# Substitutions in a minibinder against a LysR-family regulator

A methionine lies among charged side chains on a helical face of the target, a LysR-family helix-turn-helix regulatory protein from Qipengyuania nanhaisediminis. None of these binders has been made or assayed; structures and outcomes alike are predictions.

Target sequence: MSKKRMETLRLIQLSAFVAAAEKGSVTEAARELGVHRSNVSRYIMDLEDWLSRPLTTDDVPLELTVYGRQFLPIAQQVIELLNDARASLPAAGQ

Starting binder, 91 residues: SEEETLALLERIERLLDKLERLAKGIKLKSEAKEKAERKIRVGRRNVRLAKEELERGEDLDELENNIEEAKNLVVEARDLIVEAIREEREQ

Here is the predicted structure of the unmutated complex.
């Protein structure tokens, strides 16, 4: 596995994959995230490269691979953990 | 223009066709070959979406992003195919 792939994991890649999987649509994920469809596709491919596993097919409607179905709950837990941590922080200036 | 943009998309599509034929000729099933095939598939989707966007004439930013991404995927797939061919010859 390339050391370069470990260094390029970004949270937006996880968010793009989760949004696309939950919506069943790259287009709807793009709308939710406020980015272009091609950005979502790129984020997902970069995540797949990092994992060295395909997570989605390129067909319409969106379908997950066996690896995508296995990784989705993990990606959701990471996002949830970060959201929980953010919600637990005190408001600035308090 | 619309005519120039359609010609560009068809050229990208022909490049993806060539890359797909090259990839199919590689007998060794390497990670590089599999990644190249995925990028070719996604590149074709970007071309299809761009053609649809061009036809509708609605979102030039999305059209431009689909074209640019398709061009990037052609380059990346080509590089991966070169890698896969090298790996097969070294087996």
């Amino acid at each position: 596995m390339s050391k370069k792939r470990m260094e390029t994991l970004r949270l937006i890649q996880l968010s793009a994959f989760v949004a696309a999987a939950e919506k069943g649509s790259v287009t709807e994920a793009a709308r939710e995230l406020g980015v272009h469809r091609s950005n979502v596709s790129r984020y997902i491919m970069d995540l797949e490269d990092w994992l060295s596993r395909p997570l989605t097919t390129d067909d319409v409607p969106l379908e997950l691979t066996v690896y995508g179905r296995q990784f989705l709950p993990i990606a959701q837990q990471v996002i949830e953990l970060l959201n929980d941590a953010r919600a637990s922080l005190p408001a600035a200036g308090q | 223009s619309e005519e120039e943009t359609l010609a560009l998309l068809e050229r990208i599509e022909r490049l993806l066709d060539k890359l797909e034929r090259l990839a199919k000729g590689i007998k060794l099933k390497s990670e590089a070959k599999e990644k190249a095939e995925r990028k070719i598939r996604v590149g074709r989707r970007n071309v299809r979406l761009a053609k649809e966007e061009l036809e509708r004439g609605e979102d030039l930013d999305e059209l431009e992003n689909n074209i640019e991404e398709a061009k990037n995927l052609v380059v990346e797939a080509r590089d991966l195919i070169v890698e896969a061919i090298r790996e097969e010859r070294e087996q």

That methionine, target M45, meets V42 on the binder's second helix and L73 on its third. Around it, binder R38 pairs with target E48 and D49, and binder E69 and E76 with target R42. Each variant is built on and compared with the baseline, the best design so far. Residues belong to the binder unless marked as the target's.

## E to L at position 31

E31, on helix 2, hydrogen-bonds to target S52. With leucine, the variant is expected to be an equally good binder, and the baseline stays. L31 only grazes the serine, suggesting that the hydrogen bond contributes little.

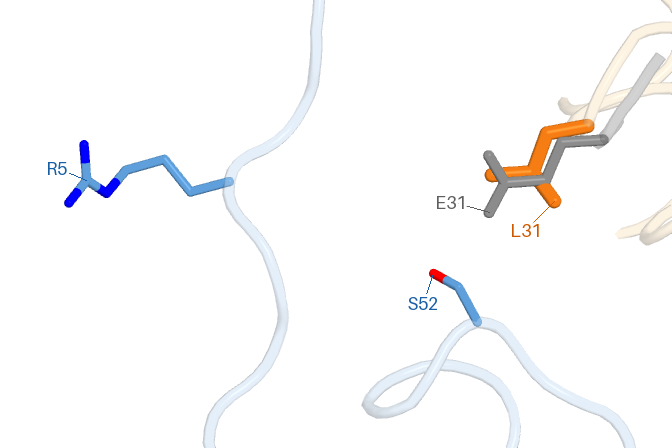
E to L at position 31, with the old side chain gray, the new one orange, and target R5 and S52 blue. The close-ups each come from a single predicted structure, whose polar contacts are dashed; only those that persist from model to model count as bonds in the text.

## R to Y at position 41, E to R at position 69

R41 forms a salt bridge with target D58, while E69 rests against target S38 and pairs with target R42. This variant is expected to be a much weaker binder. It has no reliable placement on the target. Arginine facing arginine could be repulsive, but the two substitutions cannot be separated.

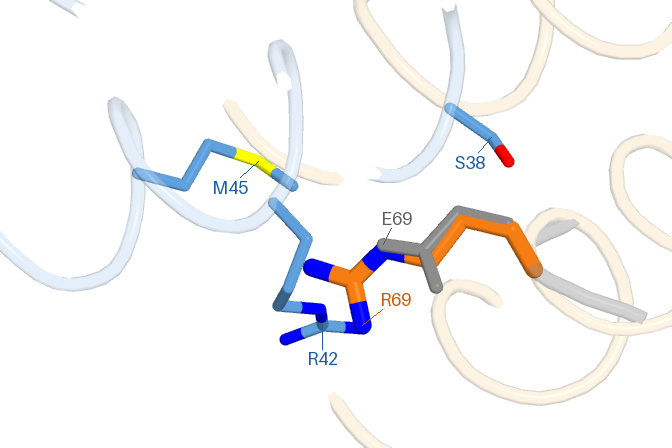
E to R at position 69, overlaid on the earlier design's pose, with target S38, R42 and M45.

## K to H at position 35

K35, on helix 2, brushes target D49. The histidine variant is expected to be a weaker binder. Its position on the target is uncertain, so the contacts offer no explanation.

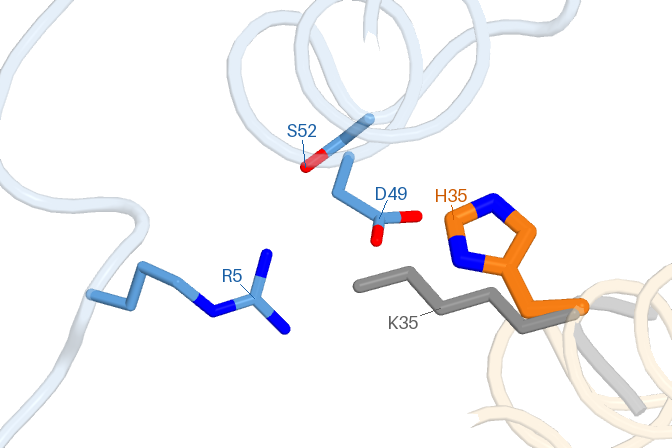
K to H at position 35, with target R5, D49 and S52.

## L to F at position 49, N to S at position 65

L49, on helix 2, has no lasting target contact; N65, on helix 3, lies against target H36 and hydrogen-bonds to it. The result is expected to be a much stronger binder, and both substitutions enter the baseline.

F49 packs against target V26 and R37, with a backbone hydrogen bond to the latter. S65 stays against target H36 but hydrogen-bonds to target S38, and E52 gains a salt bridge with target R37. The ring plausibly covers nonpolar surface that leucine misses, though the smaller serine may also improve the fit.

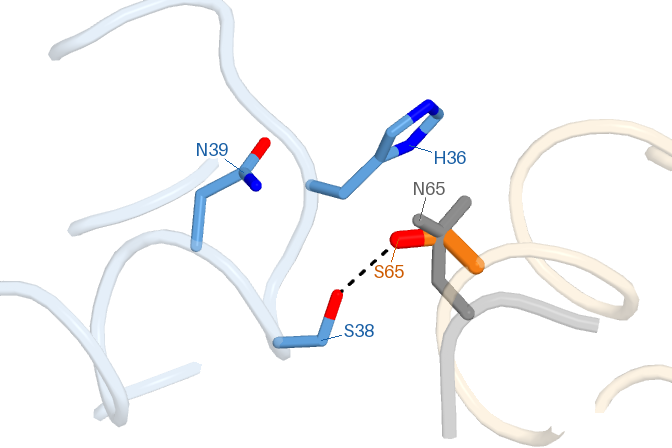
N to S at position 65, with target H36, S38 and N39.

## K to G at position 35, E to K at position 76

K35 lightly touches target M1 and D49, and E76 pairs with target R42. Replacing both is expected to give a much weaker binder. Neither new residue holds a contact, and R38 loses target E48, although K39 gains a bridge to target D49. Both the charge reversal and a helix-loosening glycine are plausible causes.

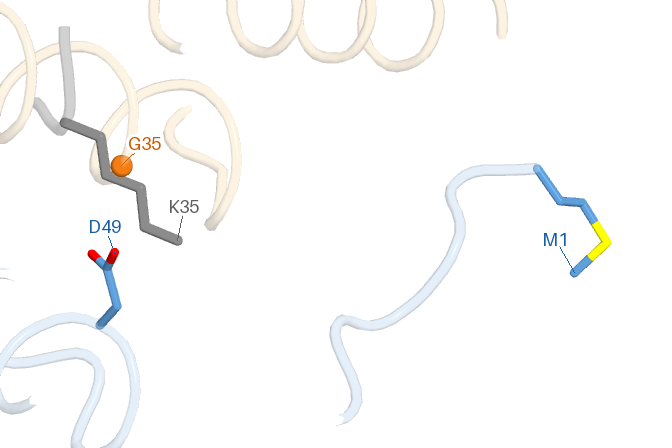
K to G at position 35, with target M1 and D49.

## E to N at position 31, N to T at position 46

On helix 2, E31 now only skims target S52, and N46 target S38. The variant is expected to be a far weaker binder. Both contacts vanish, as does the salt bridge from R45 to target D58. New hydrogen bonds, from R38 to the target T56 backbone and N66 to target S38, apparently fail to compensate.

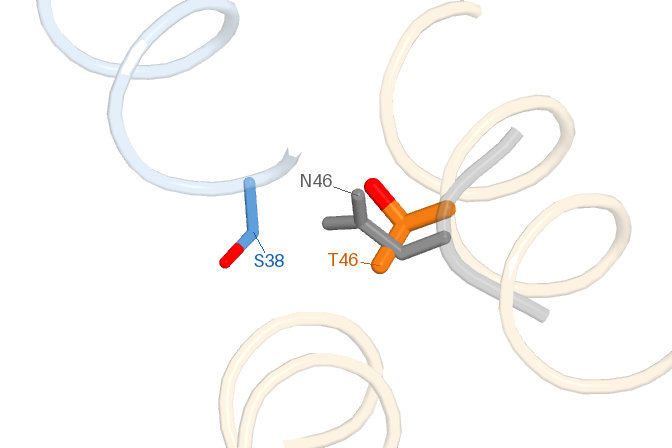
N to T at position 46, with target S38.

## N to Y at position 46, L to M at position 73

N46 just reaches target S38, while L73 sits against target M45. A much weaker binder is expected from this pair. M73 keeps its partner, and Y46 lies against target S38 and S41, hydrogen-bonding to the backbone of target S38 and R42. However, S65 and E69 lose their packing, perhaps because the bulky tyrosine holds helix 3 away.

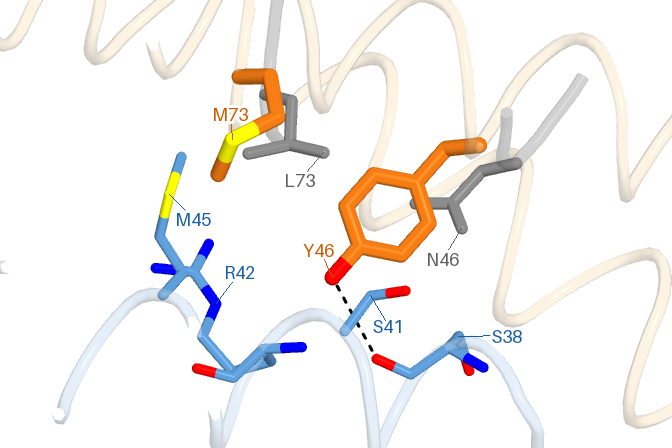
N to Y at position 46 and L to M at position 73, with target S38, S41, R42 and M45.

## E to L at position 31, N to Q at position 66

E31 makes a glancing contact with target S52, as N66 on helix 3 does with target S38. This combination is expected to be a far weaker binder. L31 holds no contact. Q66 hydrogen-bonds to target R37, which loses its bonds to F49 and E52, and F49 leaves target V26. Since L31 alone is neutral in the starting design, suspicion falls on glutamine diverting the arginine.

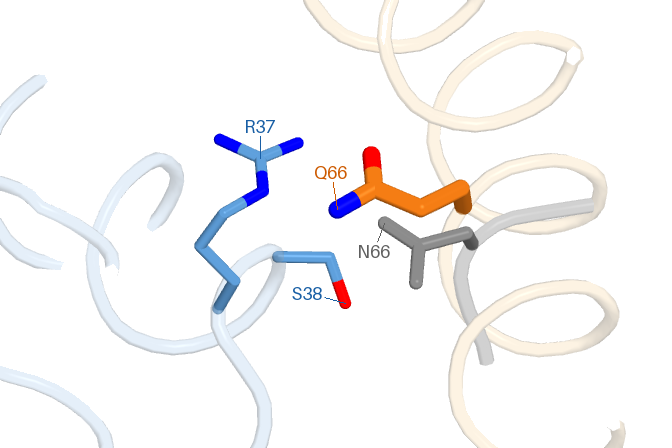
N to Q at position 66, with target R37 and S38.

## E to S at position 31, E to R at position 76

E31 is marginally in reach of target S52, and E76 bridges to target R42. The variant is expected to be a much weaker binder, with no dependable docked structure. Both variants that make position 76 positive fare badly, which suggests repulsion from target R42, though each carries a second substitution.

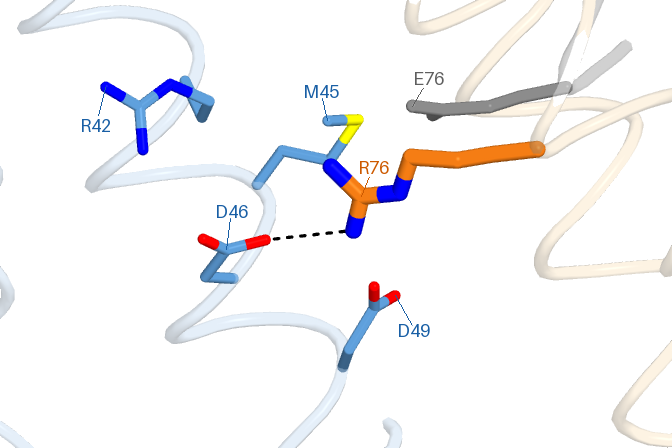
E to R at position 76, with target R42, M45, D46 and D49.

## E to T at position 53

E53, on helix 2, forms a salt bridge with target R37. Threonine is expected to make neither a stronger nor a weaker binder, and is not kept. It hydrogen-bonds to the same arginine, apparently an even trade.

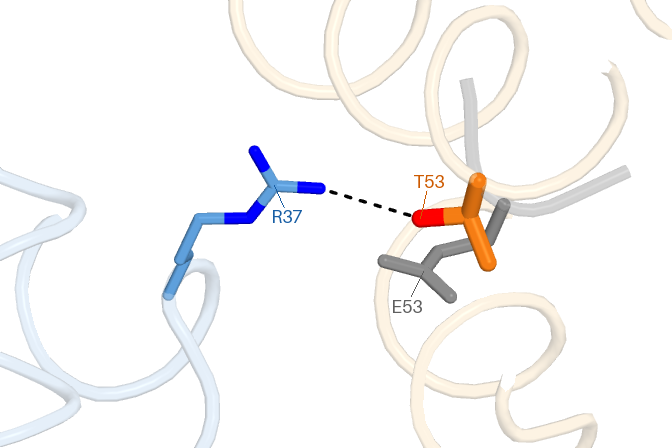
E to T at position 53, with target R37.

## K to R at position 39

K39, on helix 2, sits near the like charge of target R42. The arginine variant is expected to be a stronger binder and becomes the baseline.

R39 is still close to that positive charge, but also lies against target M45 and bridges to target D49. K35 now pairs with target E7 and rests on target D49, while E31 approaches the like-charged target E7 and R41 loses target D58. Arginine's longer reach and flat guanidinium probably let it serve both the methionine and the aspartate.

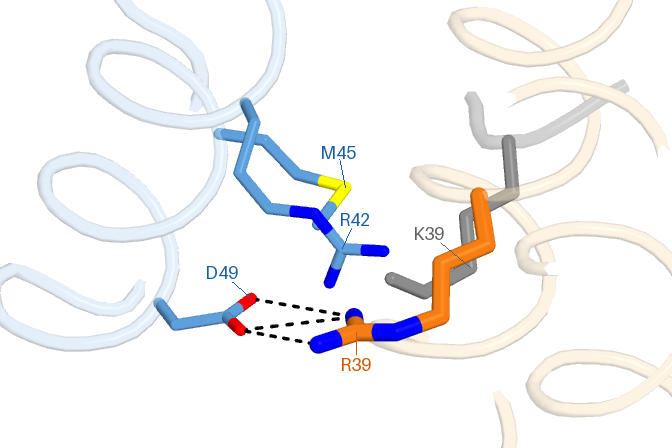
K to R at position 39, with target R42, M45 and D49.

## E to F at position 37

E37, on helix 2, has no regular partner on the target. The variant is expected to be a comparable binder and is set aside. F37 finds no partner either, which probably explains the result, although R41 regains target D58.

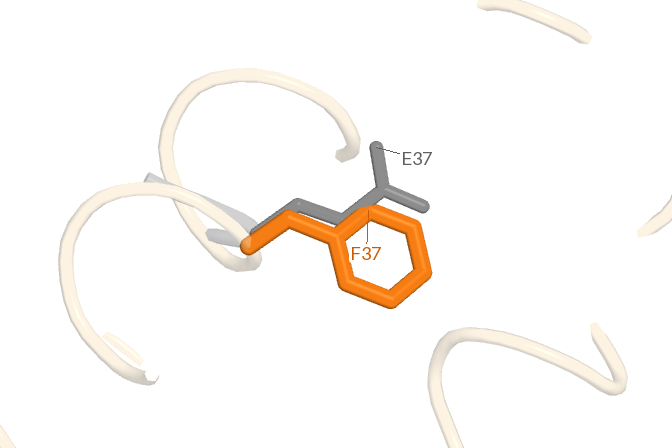
E to F at position 37, with no target residue near enough to draw.

## V to K at position 82

V82 lies on helix 3, outside the interface. Predicted binding is about the same with lysine, so valine stays. K82 also makes no lasting contact, leaving its charge little apparent role.

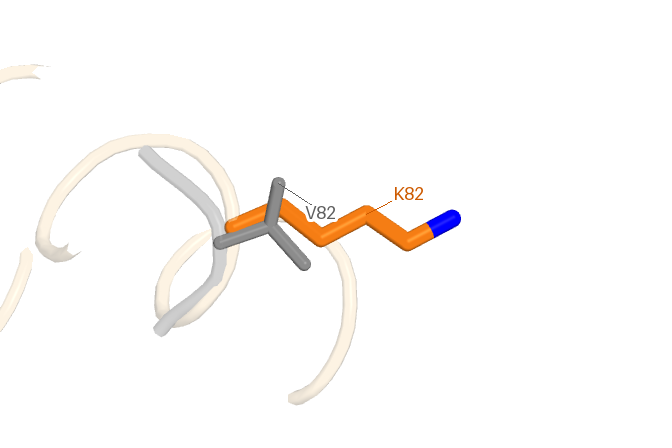
V to K at position 82, with no target residue near enough to draw.

## E to Q at position 69

E69 packs against target S38 and R42 and forms a salt bridge with the arginine. With glutamine, the design is expected to be a weaker binder. Q69 preserves the packing but loses the bridge, and R41 gains bridges to target E48 and D58 without rescuing it. Glutamine has nearly the shape of glutamate, so the negative charge is probably what matters.

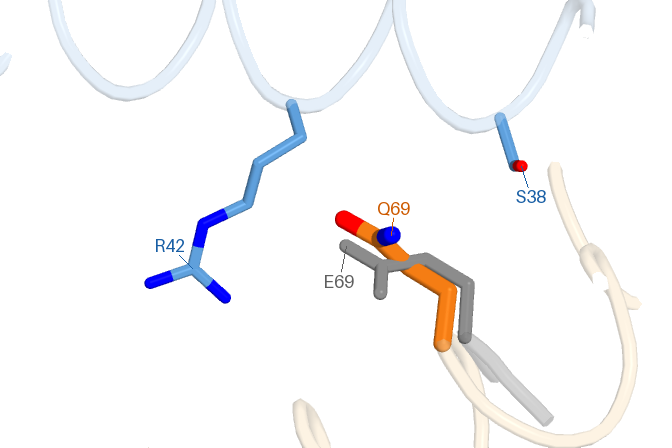
E to Q at position 69, with target S38 and R42.

## N to S at position 66, L to I at position 73

N66 grazes target R37 and S38, and L73 leans on target M45. Together the substitutions are expected to yield a weaker binder. S66 holds no contact, I73 leaves the methionine and merely brushes target R42, and E62 loses its packing and salt bridge with target R37. Beta-branched isoleucine may fit poorly here, though serine could share the blame.

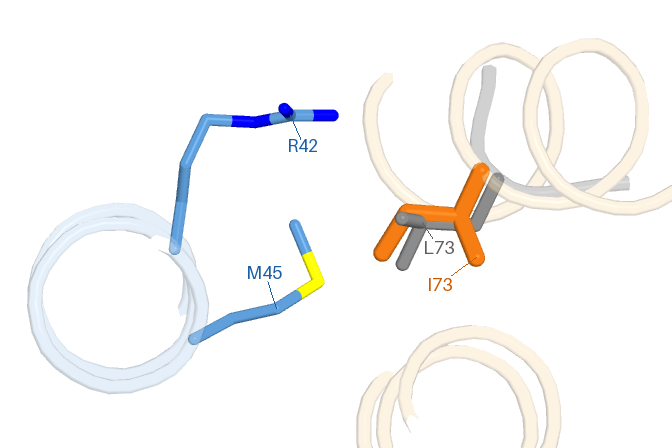
L to I at position 73, with target R42 and M45.

## A to L at position 32, F to W at position 49

A32, on helix 2, has no persistent contact; F49 covers target V26 and R37. The variant is expected to be a binder of similar strength, leaving the baseline unchanged. L32 stays out of contact. W49 extends the packing to target S41, but the backbone hydrogen bond and the E52 bridge to target R37 disappear, so gains and losses may cancel.

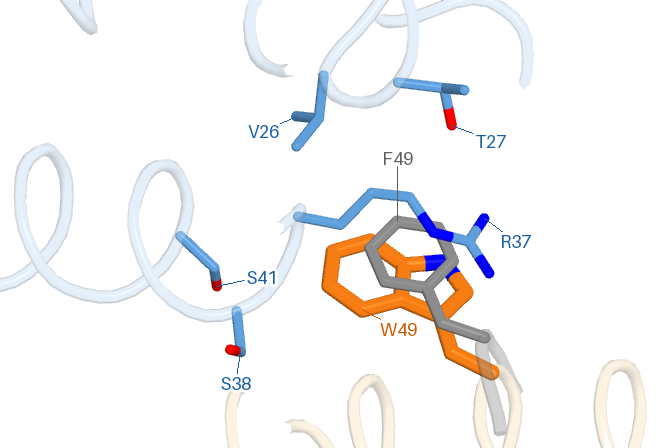
F to W at position 49, with target V26, T27, R37, S38 and S41.

## E to T at position 53, alongside R39

In this baseline, E53 scarcely reaches target R37. No real change in binding is expected from threonine, and glutamate stays. T53 again hydrogen-bonds to that arginine while E62 stops packing against it, perhaps another even exchange.

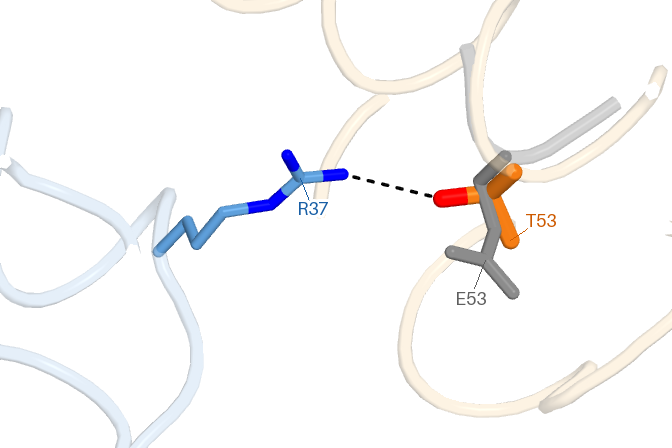
E to T at position 53, with target R37.

## E to A at position 90

E90, near the end of helix 3, does not engage the target. The alanine variant is expected to be an equivalent binder and is not adopted. A90 makes no contact either, consistent with a position outside the interface.

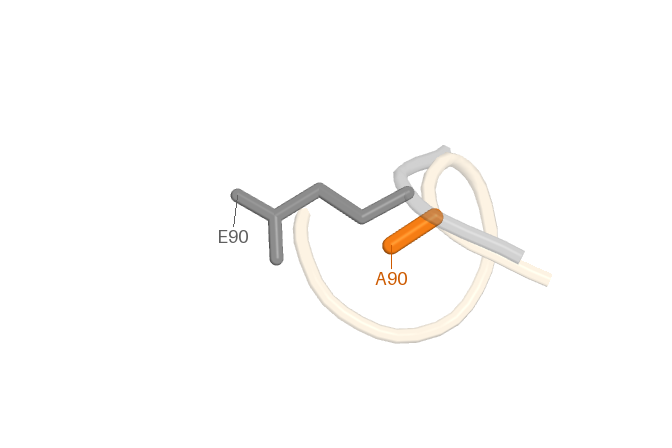
E to A at position 90, with no target residue near enough to draw.

## K to H at position 35, V to N at position 42

K35 pairs with target E7 and rests on target D49, while V42 contacts target M45. The variant is expected to bind about as well, and the baseline holds. H35 keeps target D49, and N42 packs against target S41 and M45. The bridges to target E7 and from R38 to target E48 are lost, possibly offset by relief of the repulsion between E31 and target E7. Given its cost in the starting design, histidine's effect seems to depend on its surroundings.

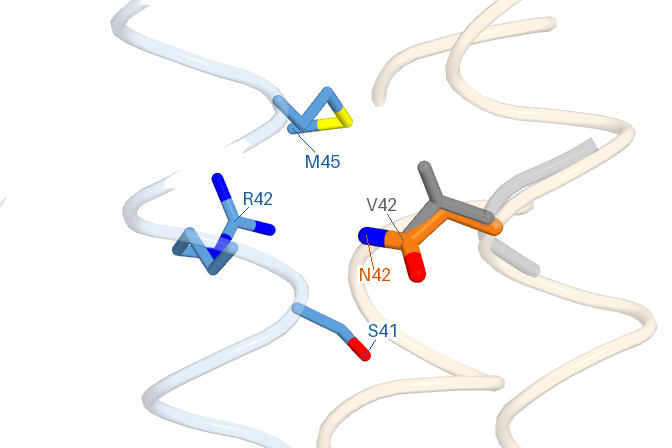
V to N at position 42, with target S41, R42 and M45.

## The final design and what this target wants

The best design carries K to R at position 39, L to F at position 49 and N to S at position 65. It is expected to be a much stronger binder than the start, and its interface is modelled with confidence.

Final sequence: SEEETLALLERIERLLDKLERLAKGIKLKSEAKEKAERRIRVGRRNVRFAKEELERGEDLDELESNIEEAKNLVVEARDLIVEAIREEREQ

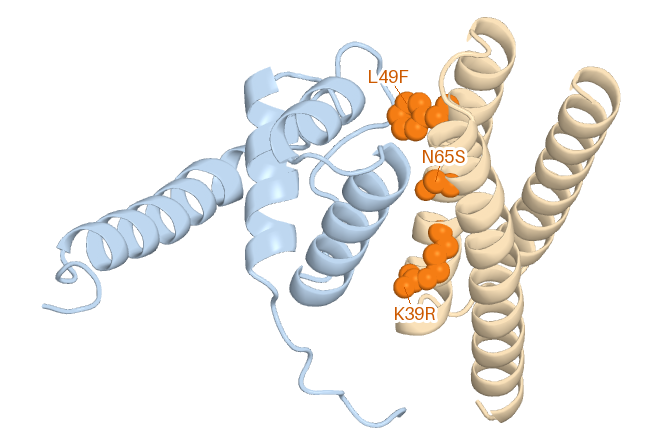
The final complex, with the target pale blue, the binder pale orange, and side chains that differ from the start as orange spheres.

The predictions favor an aromatic ring at position 49 against target V26 and R37, together with a small polar serine at 65 beside target H36 and S38; their separate contributions are unresolved. Around target M45 they favor arginine at 39 and leucine at 73, with valine at 42, where asparagine is also tolerated in one combination.

They also favor matched charges. R38, R39 and R45 on helix 2 meet the target's acidic E48, D49 and D58, while E52 and E62 hold target R37, and E69 and E76 hold target R42. Positions 37, 53, 82 and 90 tolerate the substitutions tried.

The predictions argue against removing the negative charge at 69 and, less directly, against a positive charge at 76 or replacing the asparagines at 46 and 66. On this surface, a new hydrogen bond is not expected to help when it comes at the cost of established packing and salt bridges.